# Fitting a minibinder to prefoldin subunit alpha

How can a small protein grip a surface whose side chains are mostly at home in water? This site on prefoldin subunit alpha, from Candidatus Woesearchaeota, scatters a few hydrophobic residues among many polar and charged ones, so a binder must compensate for the water it displaces.

Target sequence: MSKMAEENDDNKAHESGHNHKEEAGDAELQQHYLDLQLLEAQIKELQQQAEAINSQVVEMSSAIASVQELSRDDKPKEALVPIAGGIFAKGEIKNTKNLVVSVGANVCVEKTADETVKLIKERLYELKKYNEQLVAQINQLSRATLSVESEVKNILRKKGSN

Starting binder, 94 residues: MEKILLKTRSRYEVLKELLKEAVQEFLKAVAKGADGAEIISALFAAEIYLEQFKPSFEAALSAAKILGDKEFEKQLKEDAEEMEKIIEEMEKAL

Predicted starting complex, target first:
């Protein structure tokens, strides 16, 4: 969001030349509006990163909860097996203690439920640390935004008092 | 044989707790008179989880009904009342 300060002197047809105080004030307002535009873009970029990170946090936390629920007892469990395009088949999960975990590049390894949870928790910890860094950066930029907005209000109040 | 709503239920439960925690942090920031930047940032965090929570609740309710899980359906109705109060409390603090 940006706002161009408009020069308000409709009778300024060369009134003895430029009014340098008004032009200096307008230039200062223009610079502040540019500063606000830059800050807004930076905050939006960090917020998009935070949204992506928080989605990953939800997915990994959900995976931990699911693995723990699956492995809570030895009983076979009925599950819906995805085939494609929203089509499922009923299946039975007989081995709830050992899982096949994708580790990338179409490679899978067998891990216990406990090993799987530990792996996910390590990745989750790093994501949460990164999220804390993003939040701190957003707070810093937001404080800068409020400071510039305050300066704009001060300039506009001075113009109104003239 | 036990029926599993693993992904749908697990995602719903996680989002419910994350949203509750985020709203609590927002309300604490307001109560202690934190600066505007801290309050806005805490509100943003709560809004991220709220946006995800609403569809997760609908998915959980749909799954509960399709699978005939009446106990979970009852819990979801109770959760809806609780979460509505929590969200309303956040909105009043704005």
């Amino acid at each position: 969001m940006s706002k161009m300060a408009e020069e308000n002197d409709d009778n300024k047809a060369h009134e003895s030349g430029h009014n340098h105080k008004e032009e200096a004030g307008d230039a200062e307002l223009q610079q502040h509006y540019l500063d606000l535009q830059l800050l807004e873009a930076q905050i939006k970029e960090l917020q998009q990163q935070a949204e992506a990170i928080n989605s990953q946090v939800v997915e990994m936390s959900s995976a931990i909860a699911s693995v723990q629920e699956l492995s809570r007892d030895d009983k076979p469990k009925e599950a819906l097996v995805p085939i494609a395009g929203g089509i499922f088949a009923k299946g039975e999960i007989k081995n709830t203690k050992n899982l096949v975990v994708s580790v990338g590049a179409n490679v899978c390894v067998e891990k216990t439920a406990d090993e799987t949870v530990k792996l996910i928790k390590e990745r989750l910890y790093e994501l949460k640390k990164y999220n804390e860094q993003l939040v701190a950066q957003i707070n810093q930029l937001s404080r800068a935004t409020l400071s510039v907005e305050s300066e704009v209000k001060n300039i506009l109040r001075k113009k109104g008092s003239n | 044989m036990e029926k599993i709503l693993l992904k749908t239920r697990s995602r719903y439960e996680v989002l419910k707790e994350l949203l509750k925690e985020a709203v609590q942090e927002f309300l604490k920031a307001v109560a202690k008179g934190a600066d505007g930047a801290e309050i806005i940032s805490a509100l943003f965090a709560a809004e991220i989880y709220l946006e995800q929570f609403k569809p997760s609740f609908e998915a959980a309710l749909s799954a509960a009904k399709i699978l005939g899980d009446k106990e979970f359906e009852k819990q979801l109705k109770e959760d809806a009342e609780e979460m509505e109060k929590i969200i309303e409390e956040m909105e009043k603090a704005l």

All structures and outcomes here are computed rather than measured, with each effect reflecting how a predictive model rates the interface.

## 1. I48N

What happens when I48, on the binder's second helix, becomes polar asparagine?

Predicted affinity is about the same, and the starting design remains the running best. I48 rests against target E51, whereas asparagine only grazes E51 and N54, suggesting that this hydrophobic contact contributes little.

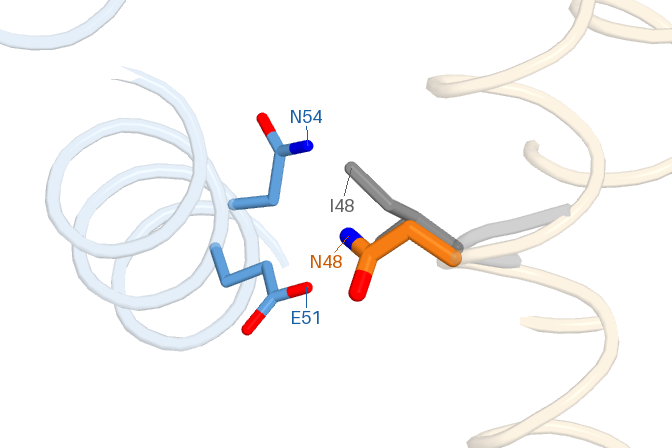
I48N beside target E51 and N54, with the old side chain gray, the new one orange and target residues blue. In every panel, a dashed line is a polar contact in that particular model; only those that persist from model to model count as bonds in the text.

## 2. A37T

How does threonine fare in place of the second helix's A37?

The mutant underperforms the running best in silico. Alanine nestles against target S142 and R143, while threonine keeps only S142. Although binder S10 gains contact with target A65, position 37 seems to suit the smaller side chain.

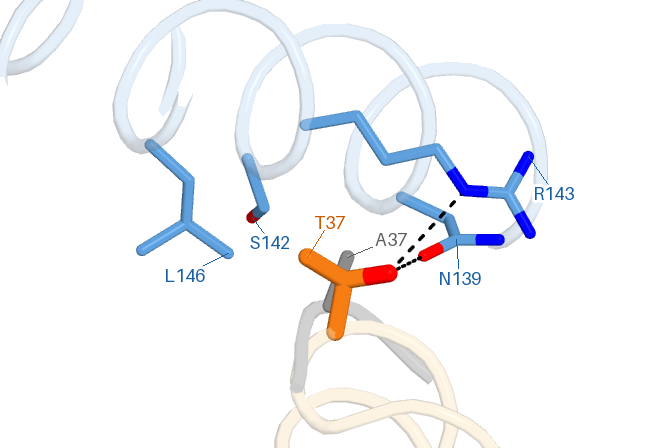
A37T with target N139, S142, R143 and L146.

## 3. D35S

What if binder loop residue D35 becomes neutral serine?

Predicted affinity is lower. Aspartate forms a salt bridge with target R143, which serine cannot do. That may explain the drop, but the mutant cannot be placed reliably on the target.

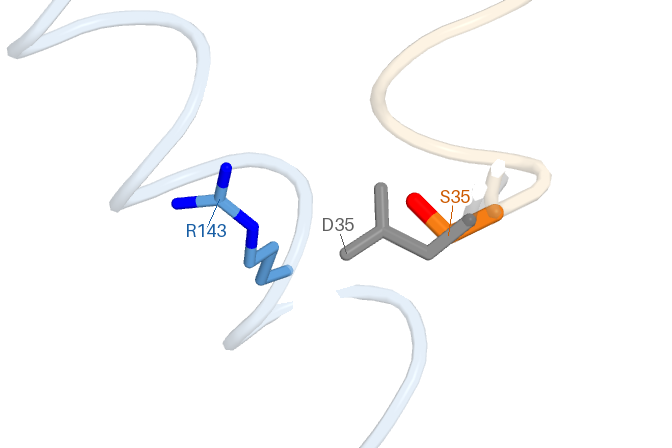
D35S next to target R143.

## 4. Y49H

What does histidine do at the second helix's Y49?

It underperforms tyrosine in silico. Y49 hydrogen-bonds to target N54 and lies against N54 and V58. The smaller ring may not span that patch, though the mutant's binding position is uncertain.

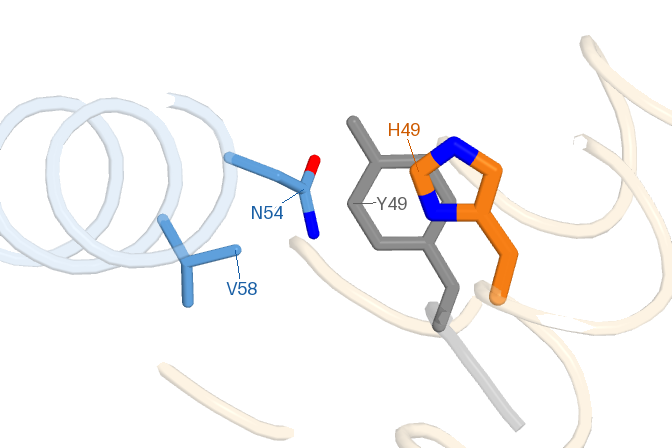
Y49H with target N54 and V58.

## 5. R11I

What follows from replacing R11, on the binder's first helix, with isoleucine?

Predicted affinity is far lower, and no dependable pose emerges. Arginine pairs with target E59, so a short hydrophobic group plausibly leaves that acid without a suitable neighbor.

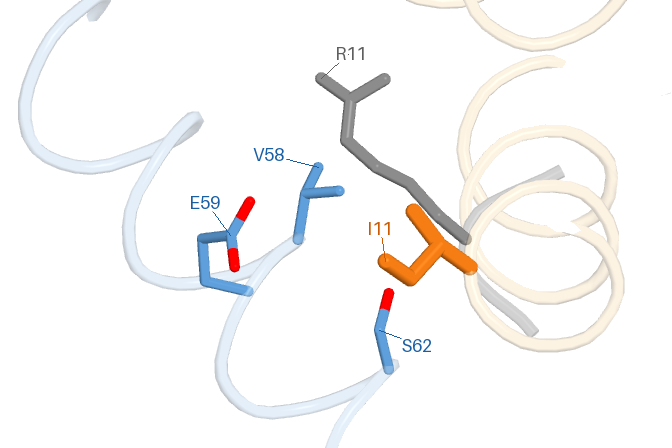
R11I laid onto the earlier design's pose, near target V58, E59 and S62.

## 6. I40R

What happens when the second helix's I40 becomes arginine?

The mutant outperforms in silico and becomes the running best. Isoleucine has no consistent target partner, and arginine merely brushes target L146. So faint a contact does not explain the gain.

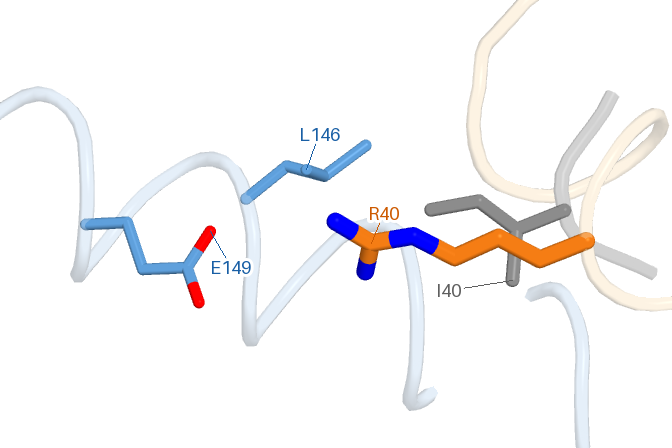
I40R with target L146 and E149.

## 7. V14H

How does histidine compare with the first helix's V14?

It underperforms by a wide margin in silico. Valine sits against target S61, where a larger, more polar ring may not fit. The modelled complex is too uncertain to confirm this.

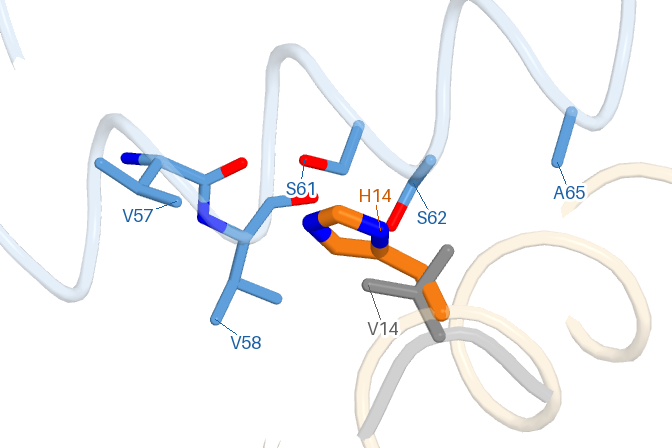
V14H overlaid on the earlier design's pose, among target V57, V58, S61, S62 and A65.

## 8. E2A

What if E2, in the binder's opening loop, shrinks to alanine?

Predicted affinity hardly moves, so E2 stays. Glutamate forms a salt bridge with target R72, touches K77 and shares a backbone hydrogen bond with E78. Alanine holds no lasting contact, and binder M1 leaves target E78 and E92. Relief of repulsion from nearby target D73 may offset these losses.

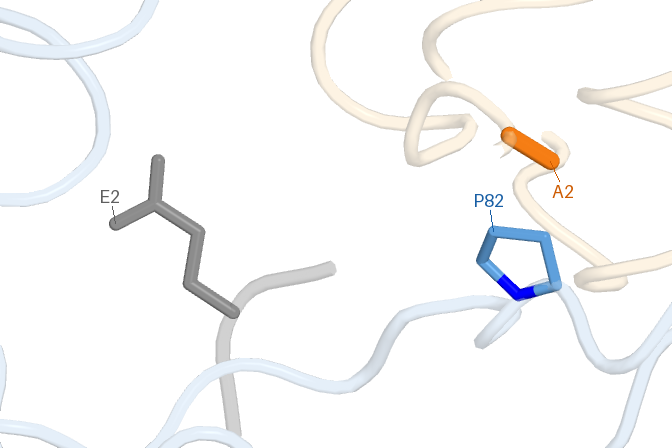
E2A near target P82, with the old binder laid onto the new pose.

## 9. F44L

What does leucine do in place of the second helix's F44?

It lowers predicted affinity. Phenylalanine covers target Q47 and E51, while leucine reaches only Q47, and binder E2 loses its salt bridge to target R72. A broad ring probably covers the carbon stems of Q47 and E51 better.

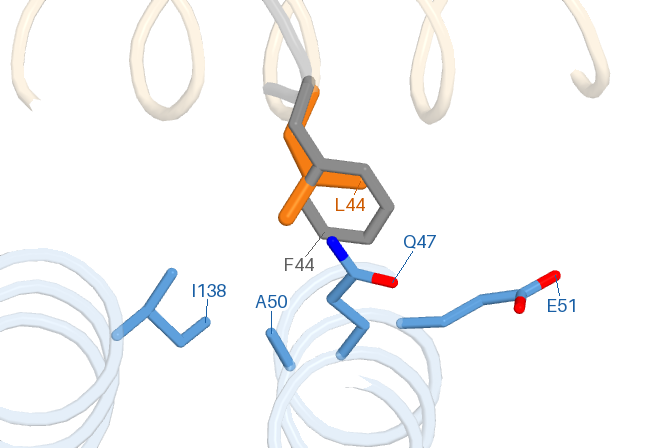
F44L with target Q47, A50, E51 and I138.

## 10. F44Y

And if binder F44 becomes tyrosine?

This mutant also underperforms in silico. Tyrosine keeps target Q47 but trades packing against E51 for a hydrogen bond, while binder Y49 loses target V58. The new bond may not repay the lost packing and displaced water.

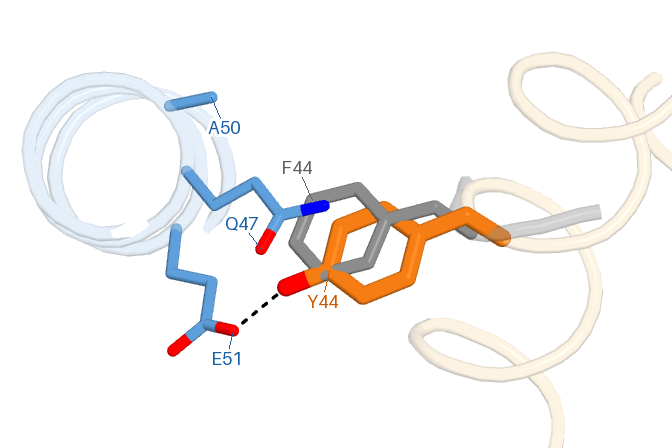
F44Y with target Q47, A50 and E51.

## 11. E2Y

How does tyrosine fare at the opening loop's E2?

Predicted affinity is essentially unchanged, and the running best stands. Glutamate's contacts give way to a glancing touch on target E78. Binder M1 and I4 lose target K77, and M1 also loses E92, suggesting that these loop contacts carry little weight.

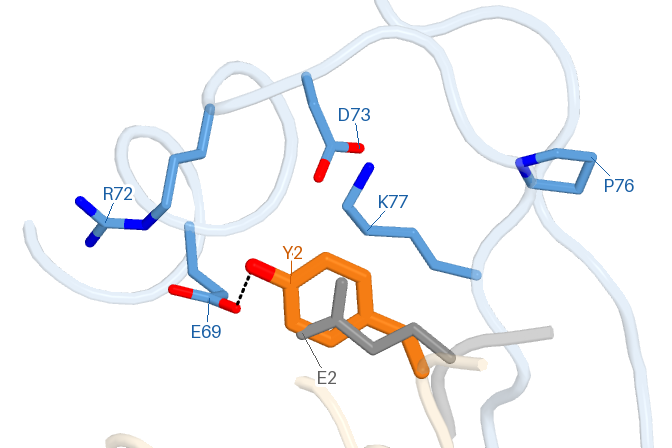
E2Y with target E69, R72, D73, P76 and K77.

## 12. D35E

What happens when binder loop residue D35 lengthens to glutamate?

Predicted affinity falls. The charge is preserved, yet the salt bridge to target R143 fades to a marginal contact. Together with D35S, this suggests that both charge and reach matter.

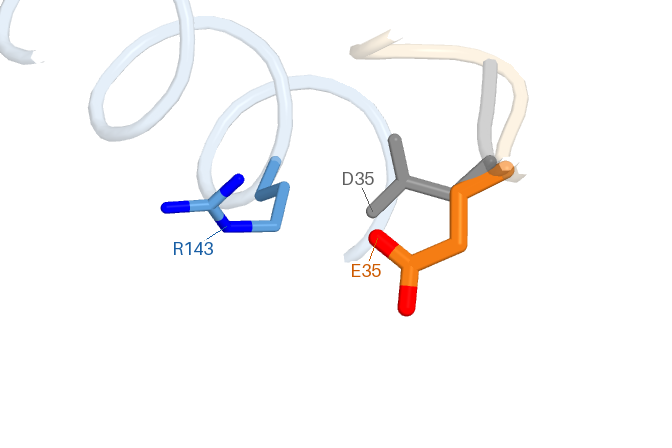
D35E beside target R143.

## 13. A45Y

What if the second helix's A45 grows into tyrosine?

Predicted affinity is higher, and A45Y joins I40R in the running best. Alanine makes no stable contact, whereas tyrosine lies against target A50, N54, N131 and V135 and hydrogen-bonds to N131. It appears to fill unused space between two target helices.

Elsewhere, binder L6, F44 and I48 gain target E69, A50 and N54, respectively, while binder M1 and E2 shed some contacts.

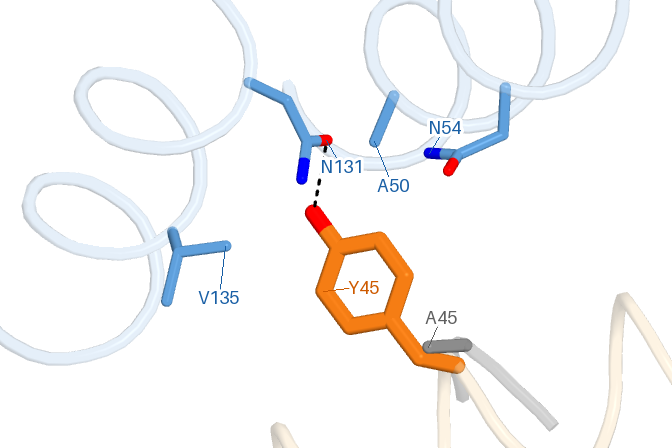
A45Y among target A50, N54, N131 and V135.

## 14. S41T

How does threonine compare with the second helix's S41?

It outperforms serine in silico and is carried forward. The hydrogen bond to target N139 survives, and the added methyl group probably supplies the new packing against that residue. Binder M1 also regains target K77 and E92, and binder L67 meets target L80, while binder K7 loses a salt bridge to target E59.

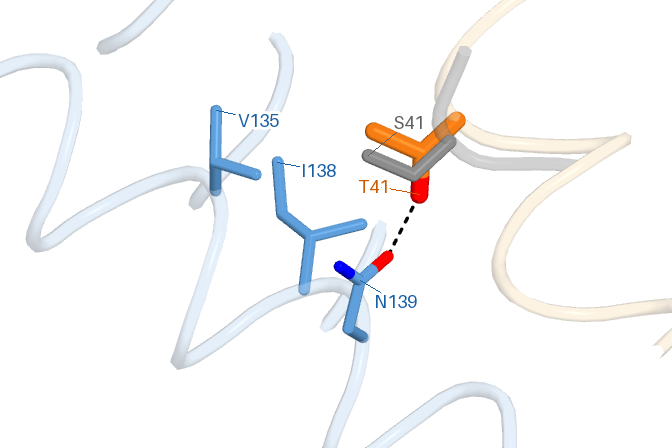
S41T with target V135, I138 and N139.

## 15. T41Q

What follows when that threonine becomes glutamine?

Predicted affinity is lower, so T41 stays. Glutamine spreads across target V135, I138 and N139 but loses the hydrogen bond, and binder M1 loses its packing. A short hydroxyl-bearing side chain seems more useful here than wider contact.

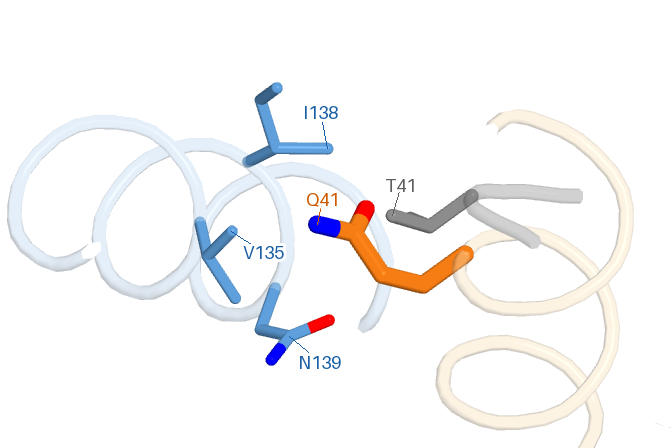
T41Q with target V135, I138 and N139.

## 16. S10N

What does asparagine do at the first helix's S10?

It roughly ties the running best in silico and is not kept. Serine touches target S62, A65 and S66 and hydrogen-bonds to S66, while asparagine touches A65 and bonds to S66 and E69. Binder R11 gains a salt bridge to target E59, and binder L6 loses its backbone bond to target S66. These exchanges may cancel out.

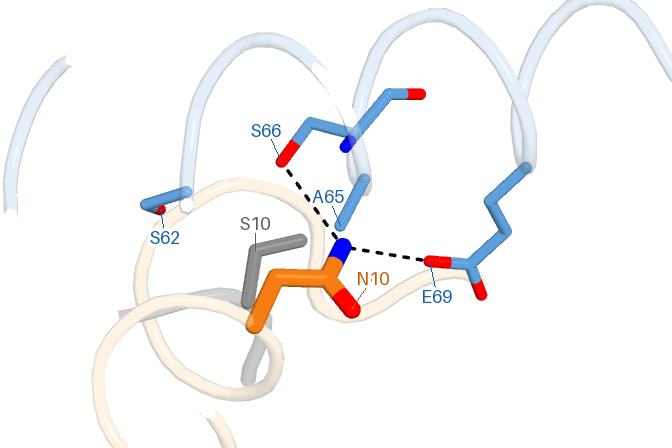
S10N with target S62, A65, S66 and E69.

## 17. L6M

What if the first helix's L6 becomes flexible methionine?

Predicted affinity is similar, and leucine stays. Methionine retains contact with target L70 and adds packing against S66 and E69, but the backbone bond to S66 disappears, as does binder M1's packing. The extra reach brings no evident net benefit.

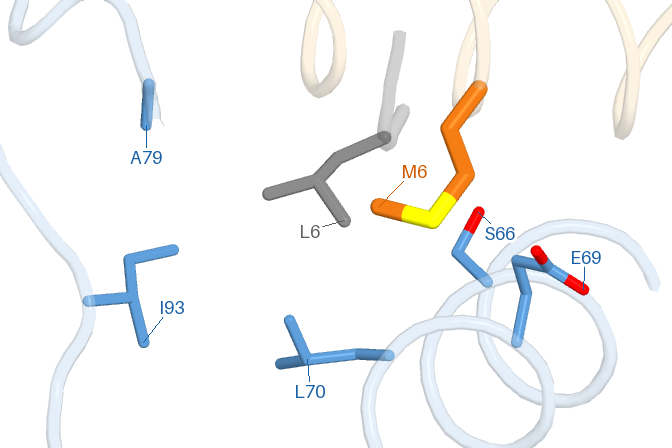
L6M with target S66, E69, L70, A79 and I93.

## What the target asks of a binder

The best design overall carries I40R, S41T and A45Y, and its predicted affinity is far higher than the starting design's.

Final sequence: MEKILLKTRSRYEVLKELLKEAVQEFLKAVAKGADGAEIRTALFYAEIYLEQFKPSFEAALSAAKILGDKEFEKQLKEDAEEMEKIIEEMEKAL

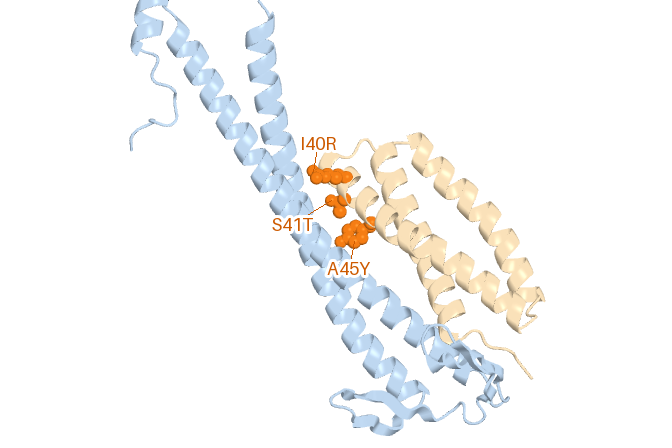
The final complex, with the target pale blue, the binder pale orange and the changed side chains as orange spheres.

The predictions favor an aromatic face on the binder's second helix: phenylalanine at 44 over target Q47 and E51, tyrosine at 45 reaching target N131, and tyrosine at 49 bonding to target N54. Nearby, they favor threonine at 41 against target N139, alanine at 37, and aspartate at 35 opposite target R143. Arginine at 40 is preferred for unclear reasons.

On the binder's first helix, the predictions strongly favor charged R11 over isoleucine and compact V14 over histidine. Binder positions 2, 6, 10 and 48 tolerate the changes tried. The changes to avoid, by these predictions, are added bulk at 14 or 37, loss of charge at 11 or 35, longer side chains at 35 or 41, smaller ones at 44 or 49, and an added hydroxyl at 44.